# Side-chain substitutions in a minibinder against a Hyellaceae carbonic anhydrase

Target, carbonic anhydrase from Hyellaceae (possibly a single domain): MKNFIPFQNAQTNNDASFYSPGKSPVIQPTASVHPLAVVTGNVHLGKRVTVAPAASIRGYEGQPVWVGNDVKIQDCVVLHALDAYYHQEFVEETLVEVAGEFYGAYIDDRVSLTHQCQVHGPASIGADTFVGMQSLIFKAIVGKNCIIEPKALIMGVEIGDGRYVPAGALITTQAAANQLPFVNYSDHFTSLSRSVAKADNESATVYPKEIQQRLRIA

Starting minibinder: GSEEARKKHQGAFSPEDRKKVIKASEQIIKVAESLPGDDERDKKLQKVKDLLKEFEDADDDEEAFRIQMELLEAAEDLLEDIQEYQASQ

A model of the two together, with the target as the first chain:
């Protein structure tokens, strides 16, 4: 008679297990990792990366997690490669390709992963993208210069550069991903033009009245 | 970086927002043209002018966004030069 057996030592000893993810992390000396953050396995943290309390970053043998330079990882963020052994098979669908190299998850330079967002591999996020609080990115390629508002689900899609993902959006079809609007910077241009047209302290047009009083120089 | 982009953006881009970008860029150009000639500033000014023309001619929103990002960087670079000149007066 065969009992339903959960896990054997062989599964827990494989480098793809949740408890034994393989290699030790490589962390650049200028990165700041909070003592209450957990960084395990095949993980690279670039220069000036910050990792806040309770964040969990995990890579596996064959599924490396790459975090580029100047990335900010806020409280309770989860960044995991997909553990290929979890399905008891190695599949190419656990990886993303970036510049001819393969990763379990790839976070490019100057990305912000904000409070409680989750990135599960296979996934890549292009440079300068902002990921809003509690958003989930899974089996997805996100371009550069995107703004992802809070509580979005991005799953099984490729999002192009410069796309705006509204708060609470469900982006689970490629058609929805392709129809996303582009990010709007028009009011910032107006602010620049006002700054140029006026000398001195016209920065008052940038700050609310209460903030201006707290920052008043004269 | 992404934190600065988060602070600068105003949600989704719409066709009406193109007019705002064009108008603001034209104002920056006008101010720069009112200043005495300077070799470095004139190069930055010409870059803003060229990118604005490309932005005005863009065929679709993806092309417009790409040019907008280049134009923003060029405009900020020119702004820095203008402010440095004004502070020296």

All structures and binding effects below were predicted by computation, and none was measured.

## Helices 1 and 2 and the site around Phe182

Step 1 combined p.Gln10Tyr, p.Ile28Leu and p.Val31Phe in the starting binder. Gln10 had hydrogen-bonded to the target's Asn184, Ser186 and Asp187, while Ile28 lay against Leu192 and Ser193, and Val31 against Val196. The modelled interaction got weaker. In a shifted pose, Tyr10 rested on Tyr164 and Pro181, Leu28 met Val196, and Phe31 reached as far as Ser203. The added nonpolar contact may not have repaid the lost hydrogen bonds, though no substitution could be singled out.

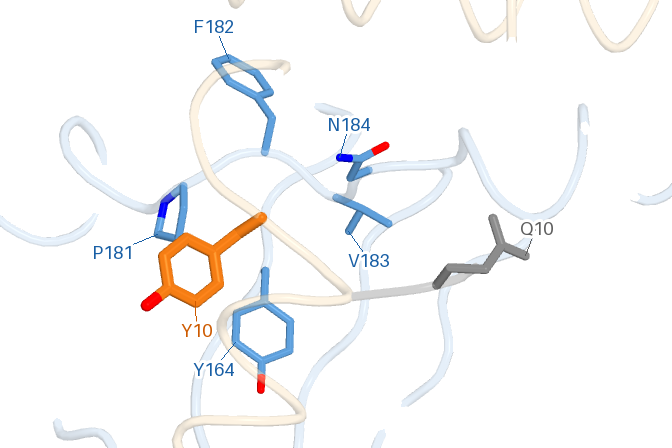
The p.Gln10Tyr site near target Tyr164, Pro181 and Asn184, with the old binder laid onto the new pose (old side chain gray, new orange, target residues blue). Dashes in these pictures mark polar contacts in a single prediction; the text counts only contacts that most of the models share.

Step 2 introduced p.Arg6Phe, p.Ala12Trp and p.Asp61Tyr. Arg6 had formed a salt bridge with the target's Glu149 and touched Phe130, Ala12 sat against Tyr164 and Pro181, and Asp61 against Phe182. By the model, the variant was far less likely to bind. It could not be placed reliably, so crowding by the aromatic rings and loss of the salt bridge remained only possible explanations.

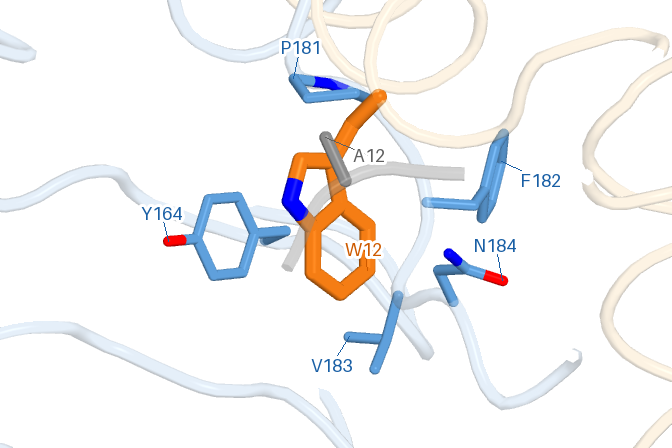
The p.Ala12Trp site near target Tyr164 and Pro181, with the variant laid onto the earlier design's pose.

## The face around Phe189 and Leu192

Step 3 tested p.Ile28His alone, replacing the side chain that lay on target Leu192 and Ser193. It was predicted to impair binding. His28 kept those neighbours and added Val196, while binder Gln10 lost its hydrogen bond to the Ser186 backbone. A flat, polar ring probably suited this largely hydrophobic surface less well than isoleucine did.

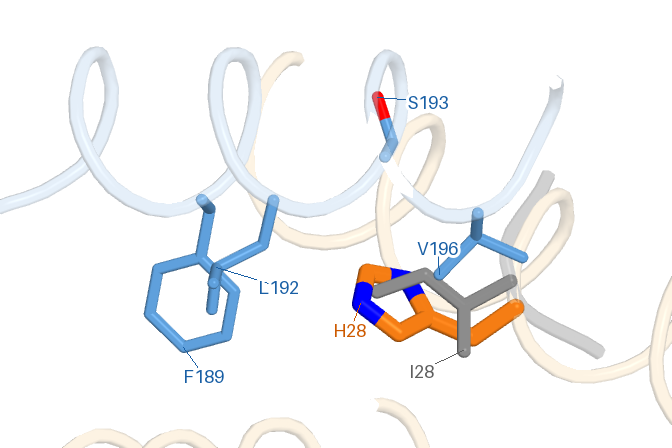
The p.Ile28His site with target Phe189, Leu192, Ser193 and Val196.

In step 4, p.Leu72Tyr enlarged a helix 4 residue nestled against the target's Tyr185, His188 and Phe189. The modelled interaction weakened. Tyr72 exchanged Tyr185 for Leu192, and the distant binder Ser2 lost its hydrogen bonds to Arg110. The larger ring may have fitted poorly enough to disturb the binder's seating.

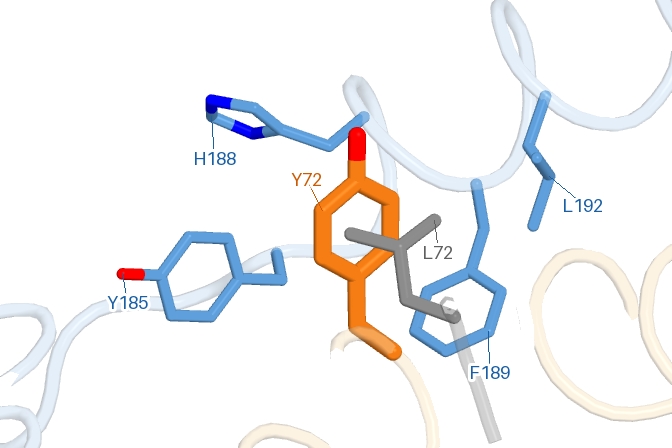
The p.Leu72Tyr site with target Tyr185, His188, Phe189 and Leu192.

## The binder's amino terminus

Step 5, p.Glu3Asp, shortened an acidic residue that touched target Lys72. Predicted binding was essentially unchanged, and the starting design remained the incumbent. Asp3 gained a salt bridge with Lys72 and a hydrogen bond to Ser112, and binder His9 bonded to Glu149. Such polar pairings may yield little when they merely replace interactions with water.

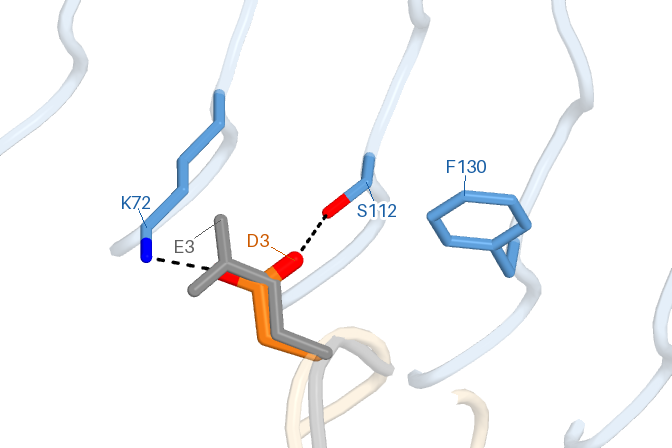
The p.Glu3Asp site with target Lys72, Ser112 and Phe130.

## The target helix from Ser186 to Val196

Step 6 made p.Leu79Val, where the leucine had contacted target Leu192 and Val196. The modelled interaction got stronger, and this variant became the incumbent. Val79 retained both partners, and binder Gln86 gained a hydrogen bond to the Val196 backbone. The shorter side chain may have let the end of helix 4 settle closer without giving up hydrophobic contact.

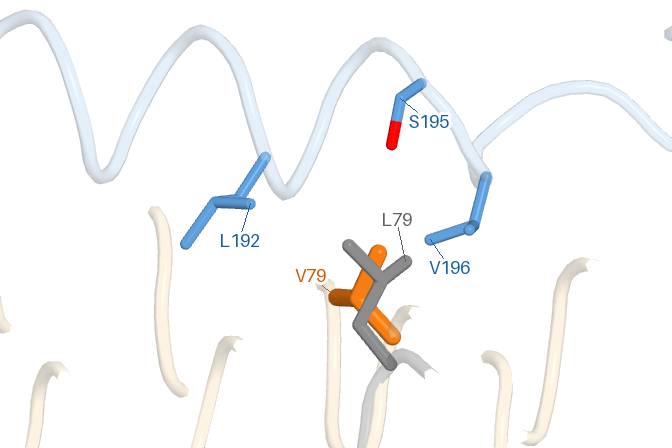
The p.Leu79Val site with target Leu192, Ser195 and Val196.

Step 7 applied p.Val21Ala to the new incumbent, in which Val21 of helix 2 touched target Ser186 and Phe189. The result was less likely to bind, by the model. Ala21 reached only Phe189, and binder Ala12 and Phe65 lost touch with Tyr164 and Asn145, respectively. A methyl group was probably too small to fill the space.

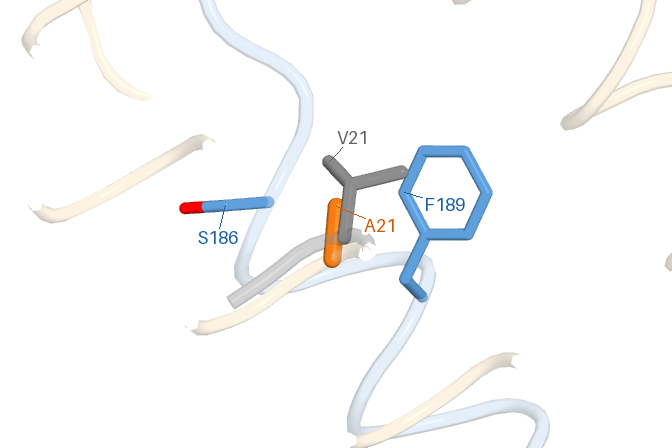
The p.Val21Ala site with target Ser186 and Phe189.

## Around Tyr185 and Phe182

Step 8 comprised p.Lys8His, p.His9Trp and p.Ala75Leu. Lys8 had lain along the target's Tyr185 and His188, His9 sat among Ile147, Tyr164, Val183 and Tyr185, and Ala75 only grazed Phe189 and Leu192. Together the substitutions were predicted to impair binding. Leu75 reached Phe189, but neither His8 nor Trp9 held a lasting contact, and binder Ser2 lost several of its own. Helix 1 appeared to have loosened, perhaps because tryptophan was too large for the histidine's site.

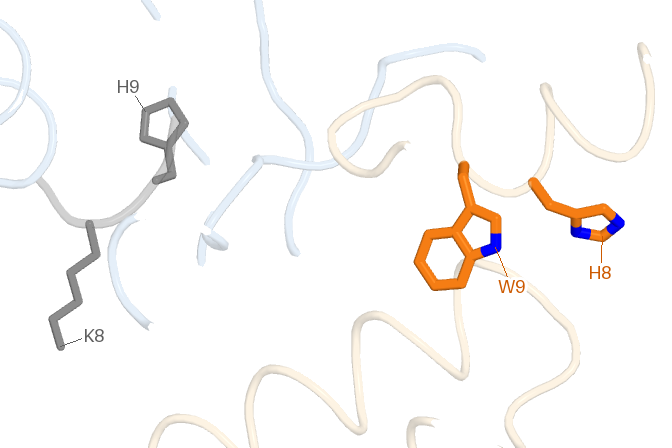
The p.His9Trp and p.Lys8His sites, with the old binder laid onto the new pose and no target residue near enough to draw.

Step 9 brought together p.Lys8Leu, p.Asp61Ser and p.Phe65Met. Lys8 had touched target Tyr185 and His188, Asp61 touched Phe182, and Phe65 spanned Asn145, Gly162, Phe182, Val183 and Tyr185. The modelled interaction became much weaker. Leu8 kept only His188 and Met65 only Phe182, while Ser61 made no persistent contact and binder Gly11 lost its backbone hydrogen bond to Asn184. The likely cause was a widespread loss of contact with little to replace it.

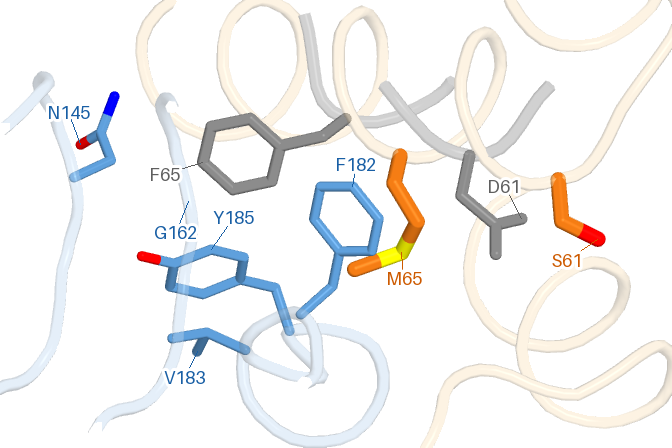
The p.Phe65Met and p.Asp61Ser sites with target Asn145, Gly162, Phe182, Val183 and Tyr185.

Step 10 combined p.Asp17Asn, p.Phe65Asn and p.Met69Ile. Asp17 had hydrogen-bonded to target Asn184 and Ser186, Phe65 covered the patch just described, and Met69 lay on Tyr185. This set was predicted to improve binding and was carried forward alongside Val79.

Asn17 kept the bond to Ser186, Asn65 bonded to the Asp161 backbone while still touching Phe182, and Ile69 met Lys144. The pose shifted: binder Ser2 lost its bonds to Arg110 and Ser112, but Arg6 bonded to the Ala167 backbone, and Lys8 and His9 to Asn184. These new hydrogen bonds may have outweighed the lost aromatic packing, although the credit could not be divided among the substitutions.

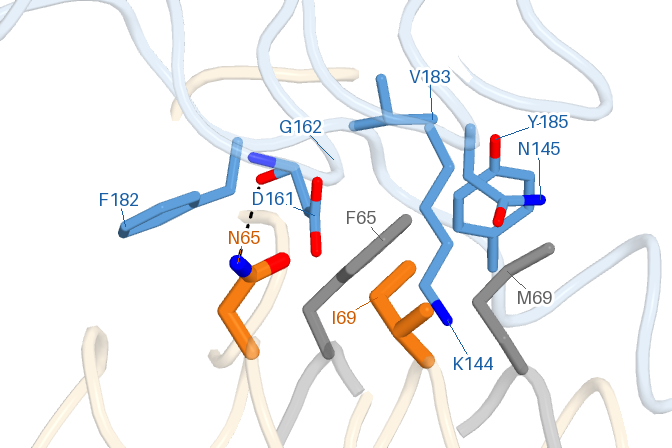
The p.Phe65Asn and p.Met69Ile sites among target residues including Lys144, Asp161, Phe182 and Tyr185.

In step 11, p.Asp61Glu lengthened the acidic residue beside target Phe182. The variant was about as likely to bind as the incumbent, by the model, and was not retained. Glu61 touched the same ring and found no new partner, which suggested that the extra methylene was simply tolerated.

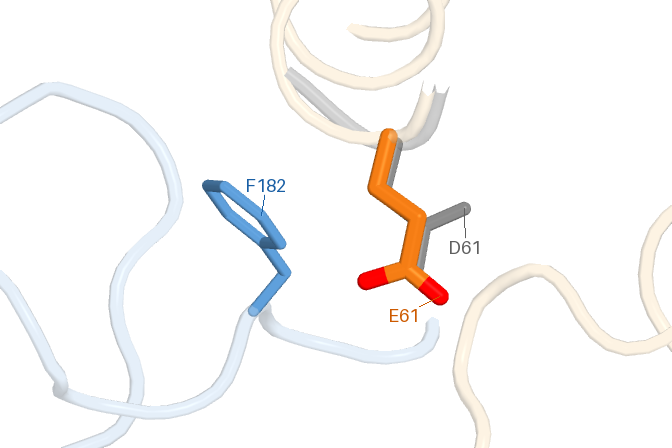
The p.Asp61Glu site with target Phe182.

## Helices 2 and 4 along the target helix

Step 12 introduced p.Asn17Arg, p.Ile28Gln and p.Glu76Asp. Asn17 had hydrogen-bonded to the target's Ser186, Ile28 lay on Leu192 and Ser193, and Glu76 bonded to His188 while touching Leu192. The modelled interaction got weaker. Arg17 rested on Asn184 without the Ser186 bond, Gln28 scarcely reached the target, and Asp76 kept Leu192 but lost His188, presumably being too short. Binder Arg6 also lost its bond to Ala167, and any of these losses could have contributed.

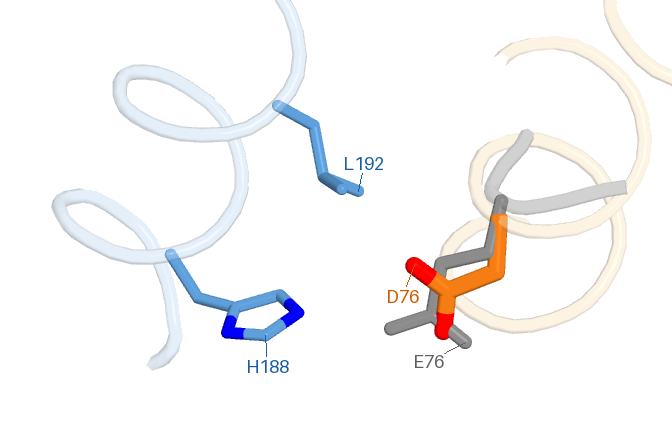
The p.Glu76Asp site with target His188 and Leu192.

Step 13, p.Ser25Asn, altered a residue that only brushed target Phe189. The modelled interaction held about steady, so the incumbent stayed. Asn25 made fuller contact with the ring, and binder Lys8 gained a salt bridge with Asp187. A polar amide probably had little to gain against an aromatic surface.

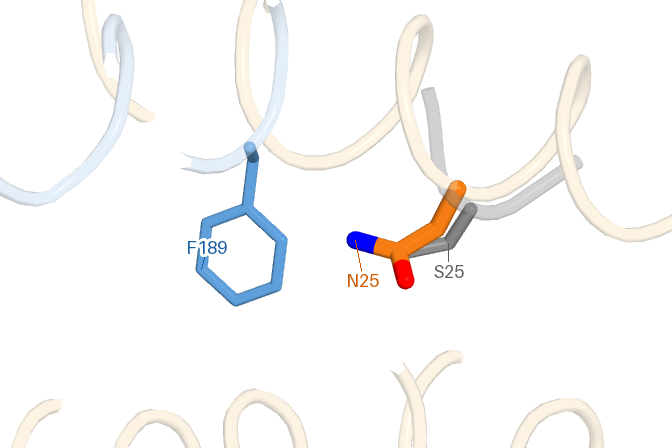
The p.Ser25Asn site with target Phe189.

Step 14 made p.Val21Leu at the position facing target Ser186 and Phe189. It was predicted to leave binding much the same and was not kept. Leu21 retained both partners. Binder Lys8 paired with Asp187, and Gln68 traded Phe189 for a hydrogen bond to the Val183 backbone, while Asn17 lost Ser186. These changes may have cancelled out. Taken with the alanine variant, this suggested that the site needed roughly valine's bulk but gained nothing from more.

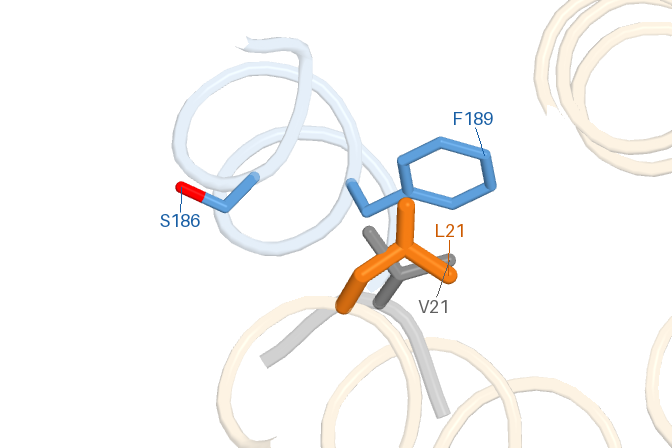
The p.Val21Leu site with target Ser186 and Phe189.

Step 15 combined p.Ala5Val, p.Gln68Arg and p.Gln83Ala. Ala5 had been in marginal contact with target Glu149 and Tyr164, Gln68 lay on Phe189, and Gln83 hydrogen-bonded to Ser195. The set was predicted to impair binding severely. No dependable pose emerged, leaving the cause unresolved. A long, charged arginine may have been hard to fit beside Phe189, and alanine could not supply the side-chain bond to Ser195.

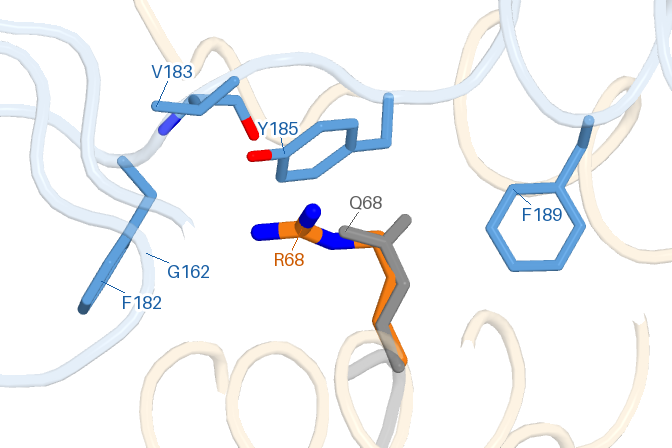
The p.Gln68Arg site near target Phe182, Tyr185 and Phe189, with the variant laid onto the earlier design's pose.

## The resulting interface

The best design was the incumbent from step 10, carrying p.Asp17Asn, p.Phe65Asn, p.Met69Ile and p.Leu79Val. By the model, it was far more likely to bind than the starting design, and its interface was predicted with confidence.

Final minibinder: GSEEARKKHQGAFSPENRKKVIKASEQIIKVAESLPGDDERDKKLQKVKDLLKEFEDADDDEEANRIQIELLEAAEDLVEDIQEYQASQ

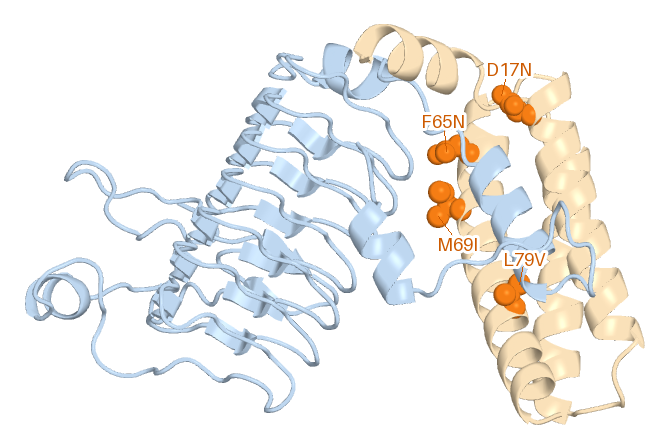
The whole final complex, with the target pale blue, the binder pale orange and side chains that differ from the start as orange spheres.

The predictions favored modest aliphatic side chains along the target's Phe189, Leu192 and Val196: valine or leucine at binder position 21, isoleucine at 28, leucine at 72 and valine at 79. Polar residues bordered this strip, with binder Asn17, Glu76, Gln83 and Gln86 bonding to target Ser186, His188, Ser195 and Val196, respectively.

Around target Phe182, the favored arrangement included an acidic residue at binder position 61 and the jointly introduced Asn65 and Ile69. Binder Arg6 and His9 bonded to the target backbone, while Lys20, Glu62 and Glu73 formed salt bridges with Asp187, Arg163 and Lys144, respectively. Most of these polar contacts were never tested individually.

The predictions argued against alanine at binder position 21, histidine at 28 and tyrosine at 72. Less specifically, they disfavored combinations that put large aromatic rings into helix 1 or removed hydrogen bonds without replacing them. Extra contacts alone were no reliable sign of stronger predicted binding.